# Fitting a nanobody to an HxlR family regulator

How does a binder grip a surface where greasy and charged side chains sit side by side? This site, on an HxlR family DNA-binding transcriptional regulator from Actinomycetes, mixes leucines with glutamates, arginines and exposed loop backbone. Covering the leucines means finding acceptable company for the polar groups nearby.

Target sequence: MTRQALERLAAKWRVLLIYSLLAGPRRPAELRRRVPGITQKMLTETLRGMEADGLVERRVLKQAAPQHVEYELTALGLTLEEPLAAICKWASVNH

Starting nanobody: QVQLQESGGGLVQAGGSLRLSCAASGNTDSLYYMGWYRQAPGKEREFVAAISRRGIIRYADSVKGRFTISRDNAKNTVYLQMNSLKPEDTAVYYCASNSRRYWGQGTQVTVSS

The two are predicted to dock like this:
Amino acid sequence: MTRQALERLAAKWRVLLIYSLLAGPRRPAELRRRVPGITQKMLTETLRGMEADGLVERRVLKQAAPQHVEYELTALGLTLEEPLAAICKWASVNH
Amino acid sequence: QVQLQESGGGLVQAGGSLRLSCAASGNTDSLYYMGWYRQAPGKEREFVAAISRRGIIRYADSVKGRFTISRDNAKNTVYLQMNSLKPEDTAVYYCASNSRRYWGQGTQVTVSS
């Protein structure tokens, strides 16, 4: 349990993407701008892994063209705000 | 469920300010982020600002530097301070939460030139 939870959070890009989504859904282009250094390939792979782990959902909004694709945290993904805040607080104290 | 109630809208001259409030009631323990969308006549509803439970903030580019979102978790209330208002900010402003799952009824903001 704890090891699997830590492994889900271990990937460098997952934490940053979770933080970028804590205030609601974002388009892939917005996520790329919010996470400096991430390549398109790494963004796609990381989001796919997060989706497989049940942390994000990909949504296609059915408004008229052009189509609008967003990623948002699931209910499970949103619960990560508190654990991540605790880690960030610990890191800021040991800076 | 969750009910969202907006207040603070009105008529203001360009360059002026308004402060919107959104109070949440009901099962508020299920709320994570709260925010604001707006819809001008003949346009689609667009994102304005949002704030997470612990204060992670996001703004639309069109309002950065002019609008400030804040949140009082004890009152389950979100505020939008709108400064340097422009006629283009005229719209119905809606409070929303949790991936647009919960919506308020809207409050009209009108900015005259």
């Amino acid at each position: 349990m704890t090891r699997q939870a830590l492994e889900r959070l271990a990937a460098k890009w997952r934490v940053l993407l979770i933080y970028s989504l804590l205030a609601g859904p974002r388009r892939p282009a917005e996520l790329r701008r919010r996470v400096p250094g991430i390549t398109q390939k790494m963004l796609t792979e990381t989001l796919r892994g997060m989706e497989a782990d049940g942390l994000v959902e990909r949504r296609v909004l059915k408004q008229a063209a052009p189509q609008h694709v967003e990623y948002e945290l699931t209910a499970l993904g949103l619960t990560l705000e508190e654990p991540l805040a605790a880690i960030c607080k610990w890191a800021s104290v040991n800076h | 469920q969750v009910q969202l109630q907006e207040s603070g809208g009105g008529l203001v001259q360009a360059g002026g300010s308004l402060r919107l409030s959104c109070a949440a009631s009901g099962n508020t323990d299920s709320l994570y982020y709260m925010g604001w969308y707006r819809q001008a006549p003949g346009k689609e509803r667009e994102f304005v600002a949002a704030i997470s439970r612990r204060g992670i903030i996001r703004y639309a580019d069109s309002v950065k530097g002019r609008f400030t979102i804040s949140r009082d978790n004890a009152k389950n209330t979100v505020y939008l301070q709108m400064n340097s208002l422009k006629p283009e900010d005229t719209a119905v402003y809606y409070c929303a939460s949790n991936s647009r799952r919960y919506w308020g009824q809207g409050t009209q903001v009108t900015v005259s030139s």

Numbering runs sequentially along each chain, without an antibody scheme. All structures and outcomes here come from computation, and none has been measured. Each candidate makes swaps in the working design, the best nanobody so far, and is compared with it.

## The acidic helix and neighboring loop

The first candidate makes the swap R54L in CDR2, and predicted binding is stronger. The arginine forms a salt bridge with target E82 and touches target A85. Leucine gives up both, but still packs on target E81 and E82 and keeps the backbone hydrogen bond to E81. Covering the glutamates' carbon stems may matter more here than pairing with their charge. L54 enters the working design.

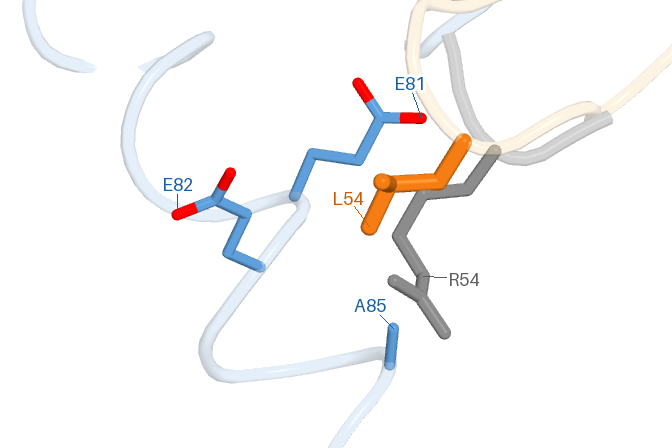
R54L beside target E81, E82 and A85, with the old side chain gray, the new one orange and target residues blue. Each close-up shows one of several predicted models, with close polar atoms joined by dashes; the text goes by what most predictions agree on, which may be fewer bonds.

Pairing Y33R in CDR1 with R58D in CDR2 comes out behind in the prediction. The tyrosine packs on target A23, G24 and L78, while the arginine hydrogen-bonds to the backbone of target P25 and pairs with target E30. The candidate has no reliable pose to show what replaces these contacts, and neither swap is kept.

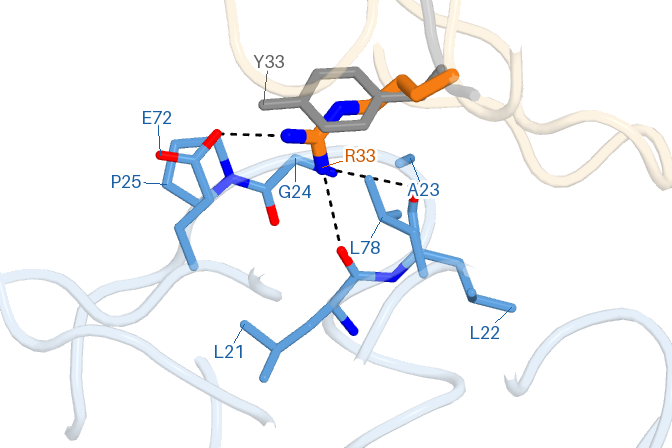
Y33R near target L21 through P25, E72 and L78.

L54D is predicted to diminish binding sharply. No trustworthy pose emerges, but aspartate would replace leucine's packing with a negative charge beside target E81 and E82, making repulsion a likely cause. Leucine stays.

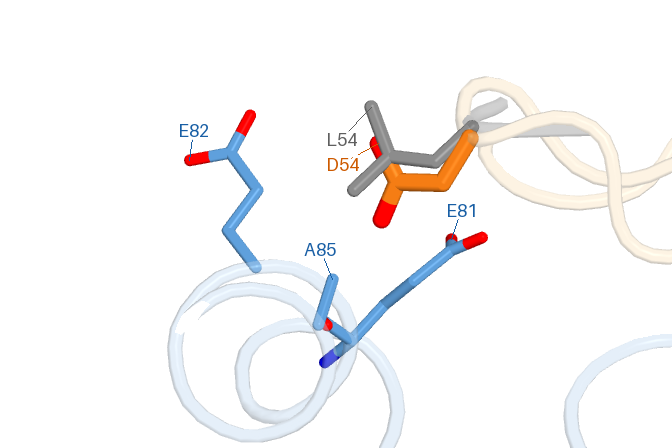
L54D, laid onto the earlier design's pose, with target E81, E82 and A85.

Together, Y33R, S52T in CDR2 and R101E in CDR3 are computed to be favorable. R33 keeps packing on target A23 and L78, and adds a salt bridge to target E72 and a hydrogen bond to the L22 backbone. T52 retains serine's hydrogen bond to target E81 and, with its extra methyl, packs more broadly across L22, A23 and E81. E101 only grazes target A75, where the arginine had no steady partner. The framework also joins in, with Y37 bonding to target E72 and F47 resting on target G24 and P25. The swaps share the credit, and all carry forward.

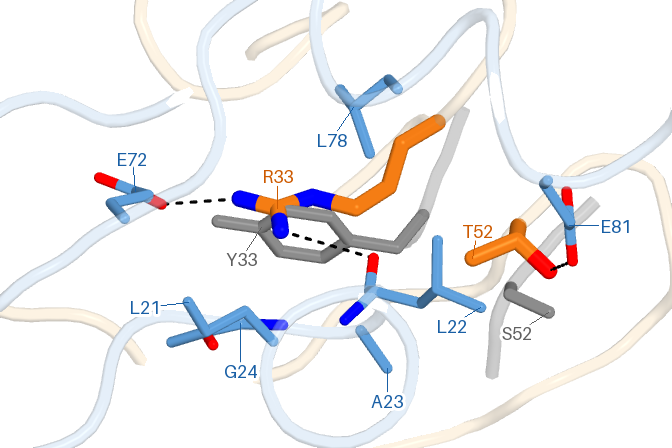
Y33R and S52T among target L22, A23, E72, L78 and E81.

The combination of L54Y, R58W and, in CDR3, S99W falls far behind in the prediction. The original residues touch the target's acidic helix, its A23–R26 loop and its E72–L73 strand, respectively. Large rings may crowd these places, though without a dependable pose no culprit can be identified. The working design stands.

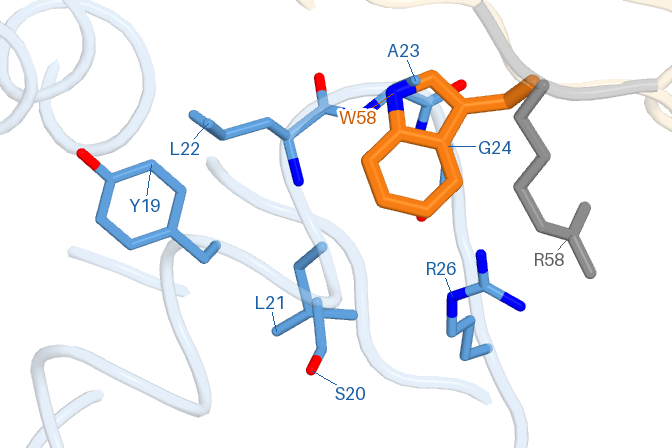
R58W, laid onto the earlier design's pose, near target Y19 through G24 and R26.

With R53L in CDR2 and R100Q in CDR3, predicted binding is weaker. L53 packs on target E82 instead of forming a salt bridge, and Q100 merely brushes target E72, the arginine's former partner. The Y37 and F47 contacts also disappear. The lost charge pairs plausibly outweigh any relief from removing R100's charge near target R59. Both arginines remain.

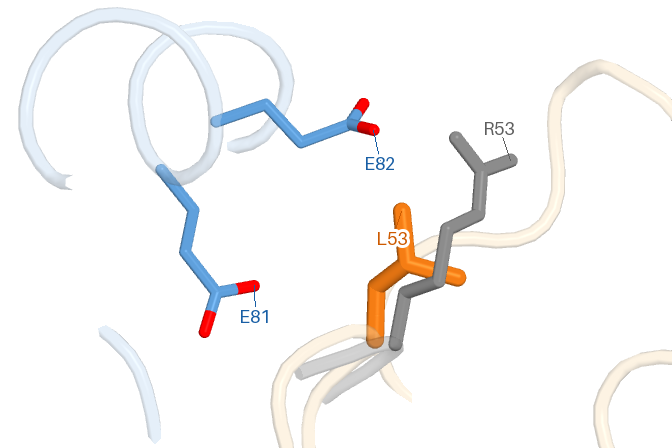
R53L beside target E81 and E82.

## The loop's charges and the adjoining strand

I56L with R58D, both in CDR2, is predicted to boost binding. Leucine packs on target L22, as isoleucine does. At position 58, the arginine pairs with target E30 but sits close to the like-charged R26. Aspartate gives up E30 and the P25 backbone bond, and forms a salt bridge with R26. Turning repulsion into attraction is a plausible gain, although the swaps are not tested apart. Both are adopted. R58D and Y33R, unfavorable as a pair earlier, now coexist in the working design, so their surroundings appear to matter.

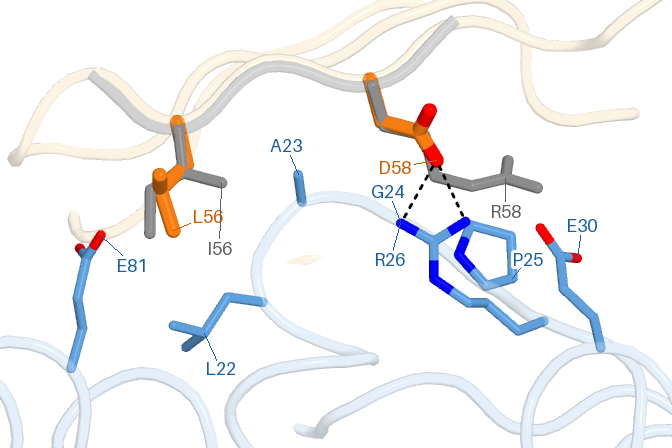
R58D and I56L near target L22, A23, R26 and E30.

The CDR2 swaps A50W, L54A and L56Y are computed to be strongly unfavorable. They add bulk beside target A23 and L22 while trimming the side chain that covers target E81 and E82. Crowding or lost packing could be responsible, but the pose is too uncertain to tell. None is retained.

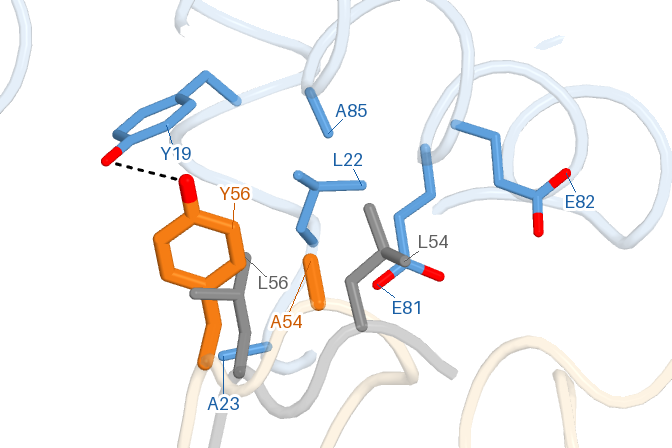
L56Y and L54A near target Y19, L22, E81 and E82.

For L54E with S99Q, predicted binding is much weaker. E54 finds a salt bridge with target K89, but stops packing on E82 and brings another acid to an acidic patch. Q99 keeps serine's hydrogen bond to the target L73 backbone and adds packing on T74. Meanwhile, R33 leaves target L78 and Y37 loses target E72. The new contacts apparently fail to compensate, and the candidate is dropped.

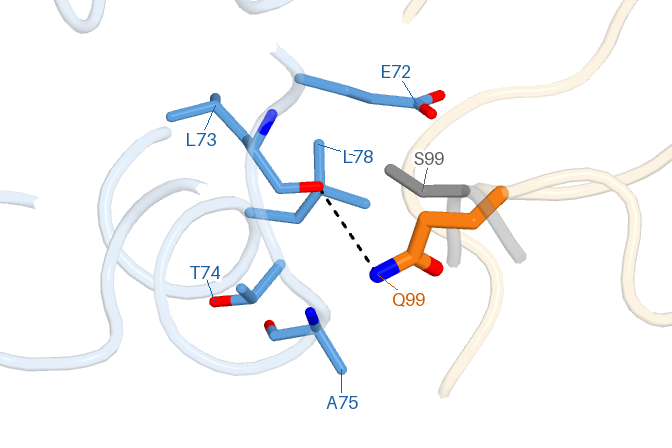
S99Q beside target E72 through A75 and L78.

L31I in CDR1 with S99A comes out ahead in the prediction. Neither residue at position 31 has a steady target contact. A99 still packs on target E72 but loses the hydrogen bond to the L73 backbone. The contacts do not explain the gain, though they suggest that this bond is dispensable. Both swaps join the working design.

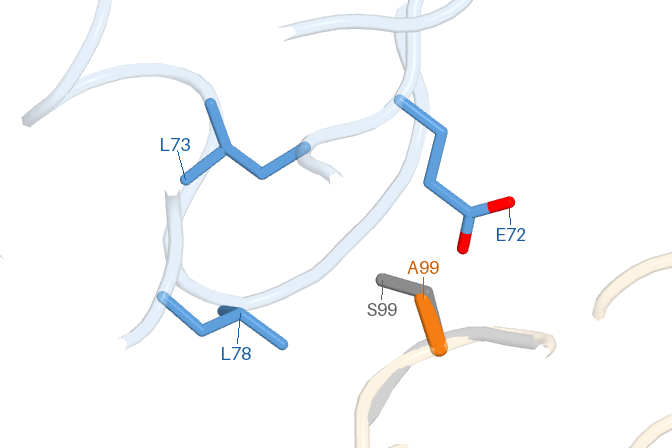
S99A near target E72, L73 and L78.

## CDR2 against the target's helices

A50S and T52S together are predicted to diminish binding greatly. S50 turns a glancing contact with target A23 into a hydrogen bond to its backbone. S52 still bonds to target E81 but loses threonine's packing on L22, A23 and E81, and Y32 comes off target L78. Close packing may be worth more here than added polar bonds. A50 and T52 stay.

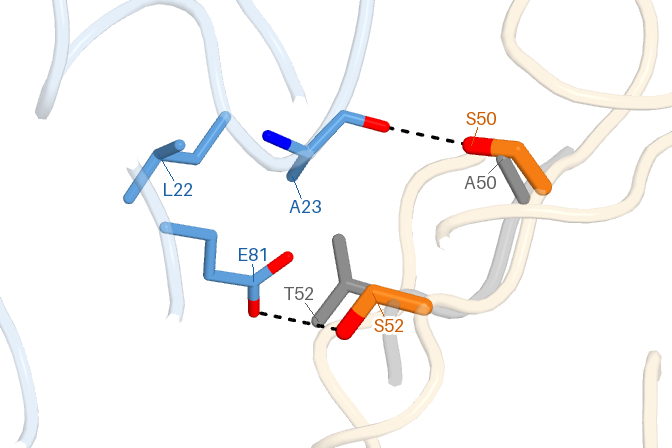
T52S and A50S beside target L22, A23 and E81.

The candidate carrying T52E and L54Y lands far behind in the prediction. Its pose is unresolved, but glutamate would face target E81 where threonine offers a hydrogen bond, and tyrosine may fit poorly in leucine's place. Neither is carried forward.

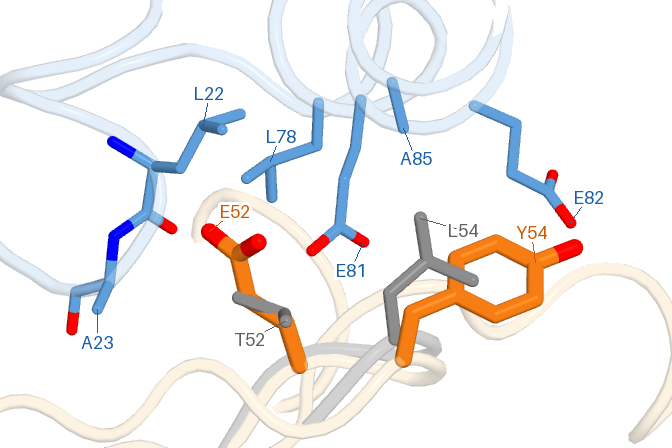
T52E and L54Y, laid onto the earlier design's pose, near target L22, A23, E81 and E82.

Y32N in CDR1 with L54R leaves predicted binding about the same. N32 keeps tyrosine's contact with target L78 but loses T79. R54 regains its salt bridge to target E82 just as R53 loses its own, suggesting that the arginines compete for one partner. The working design is unchanged.

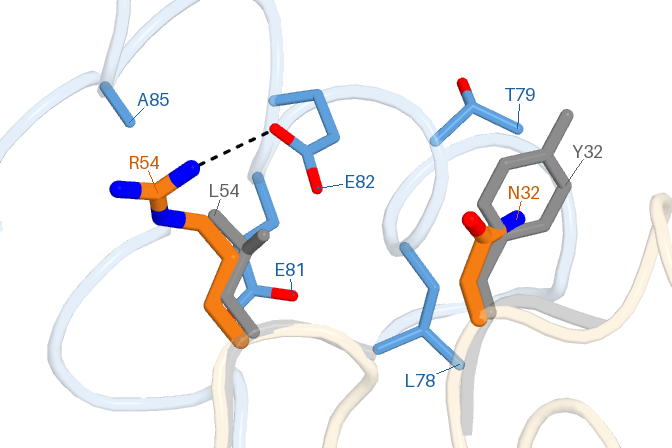
L54R and Y32N along target L78, T79, E81, E82 and A85.

## CDR3 and the charge pairs

On its own, N98A in CDR3 is computed to be highly unfavorable. Asparagine packs on target A75, whereas alanine only skims target E72 and L78. Farther away, framework E44 loses its hold on target L61, K62 and Q63. N98 may therefore help set the angle of the whole nanobody, and it stays.

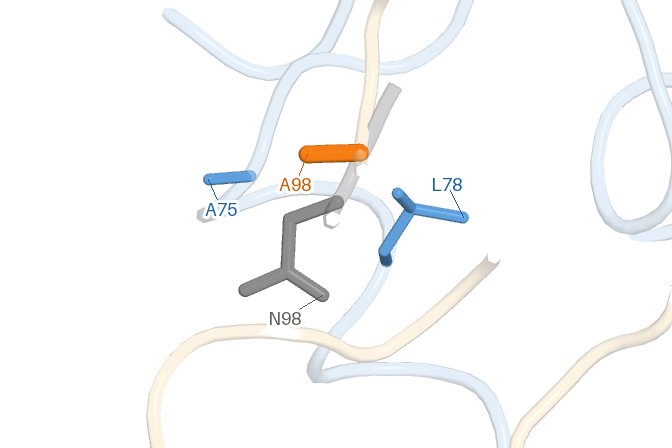
N98A near target A75 and L78.

After R33E, R53K and the CDR2 swap G55D, predicted binding is far weaker. There is no credible pose to inspect. E33 would confront target E72 with a like charge, and D55 would add an acid near target E81, while K53 at least preserves the positive charge facing target E82. Repulsion is a reasonable guess, and all are discarded.

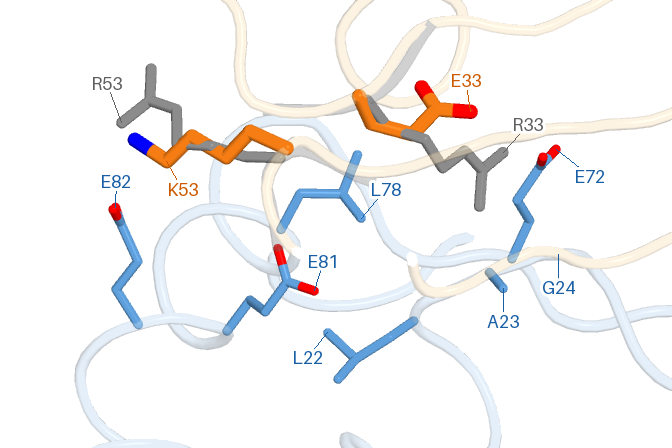
R33E and R53K, laid onto the earlier design's pose, near target L22, E72, E81 and E82.

D58T with R100S comes out far behind in the prediction. T58 still packs on target A23 but loses the salt bridge to R26. S100 loses the bridge to target E72 and hardly reaches R59. The binder's E44 also releases target K62 and Q63. Either lost charge pair could contribute, and neither swap is kept.

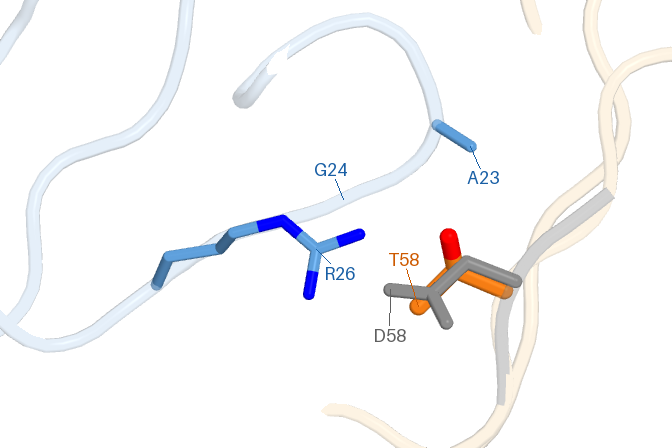
D58T beside target A23, G24 and R26.

## What this target wants

The best design carries L31I, Y33R, S52T, R54L, I56L, R58D, S99A and R101E. Its predicted binding is far stronger than the starting nanobody's, and its modelled interface is confident.

Final nanobody: QVQLQESGGGLVQAGGSLRLSCAASGNTDSIYRMGWYRQAPGKEREFVAAITRLGLIDYADSVKGRFTISRDNAKNTVYLQMNSLKPEDTAVYYCASNAREYWGQGTQVTVSS

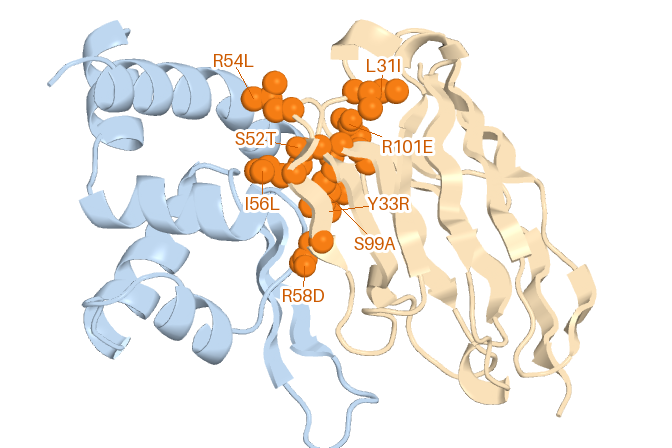
The whole final complex, with the target pale blue, the binder pale orange and side chains that differ from the start as orange spheres.

The predictions favor compact packing surrounded by matched charges. In CDR2, T52 combines packing with a hydrogen bond to target E81, L54 covers target E81 and E82, and L56 rests on target L22. Around them, the favored design has arginines at 33 and 100 facing target E72, an arginine at 53 facing target E82, and an aspartate at 58 facing target R26.

In CDR3, the predictions favor asparagine at 98 against target A75 and a small residue at 99. Y32 covers target L78 and T79, though its ring may be replaceable. The framework contributes too, with Y37 at target E72, F47 on the G24–P25 loop and E44 along L61–Q63.

The predictions argue against acids at 33, 52, 54 or 55, added aromatic bulk in CDR2, shrinking T52 or N98, and removing the charge pairs. Most of these warnings come from combined swaps, so the firmest are those tested alone: avoid aspartate at 54 and alanine at 98.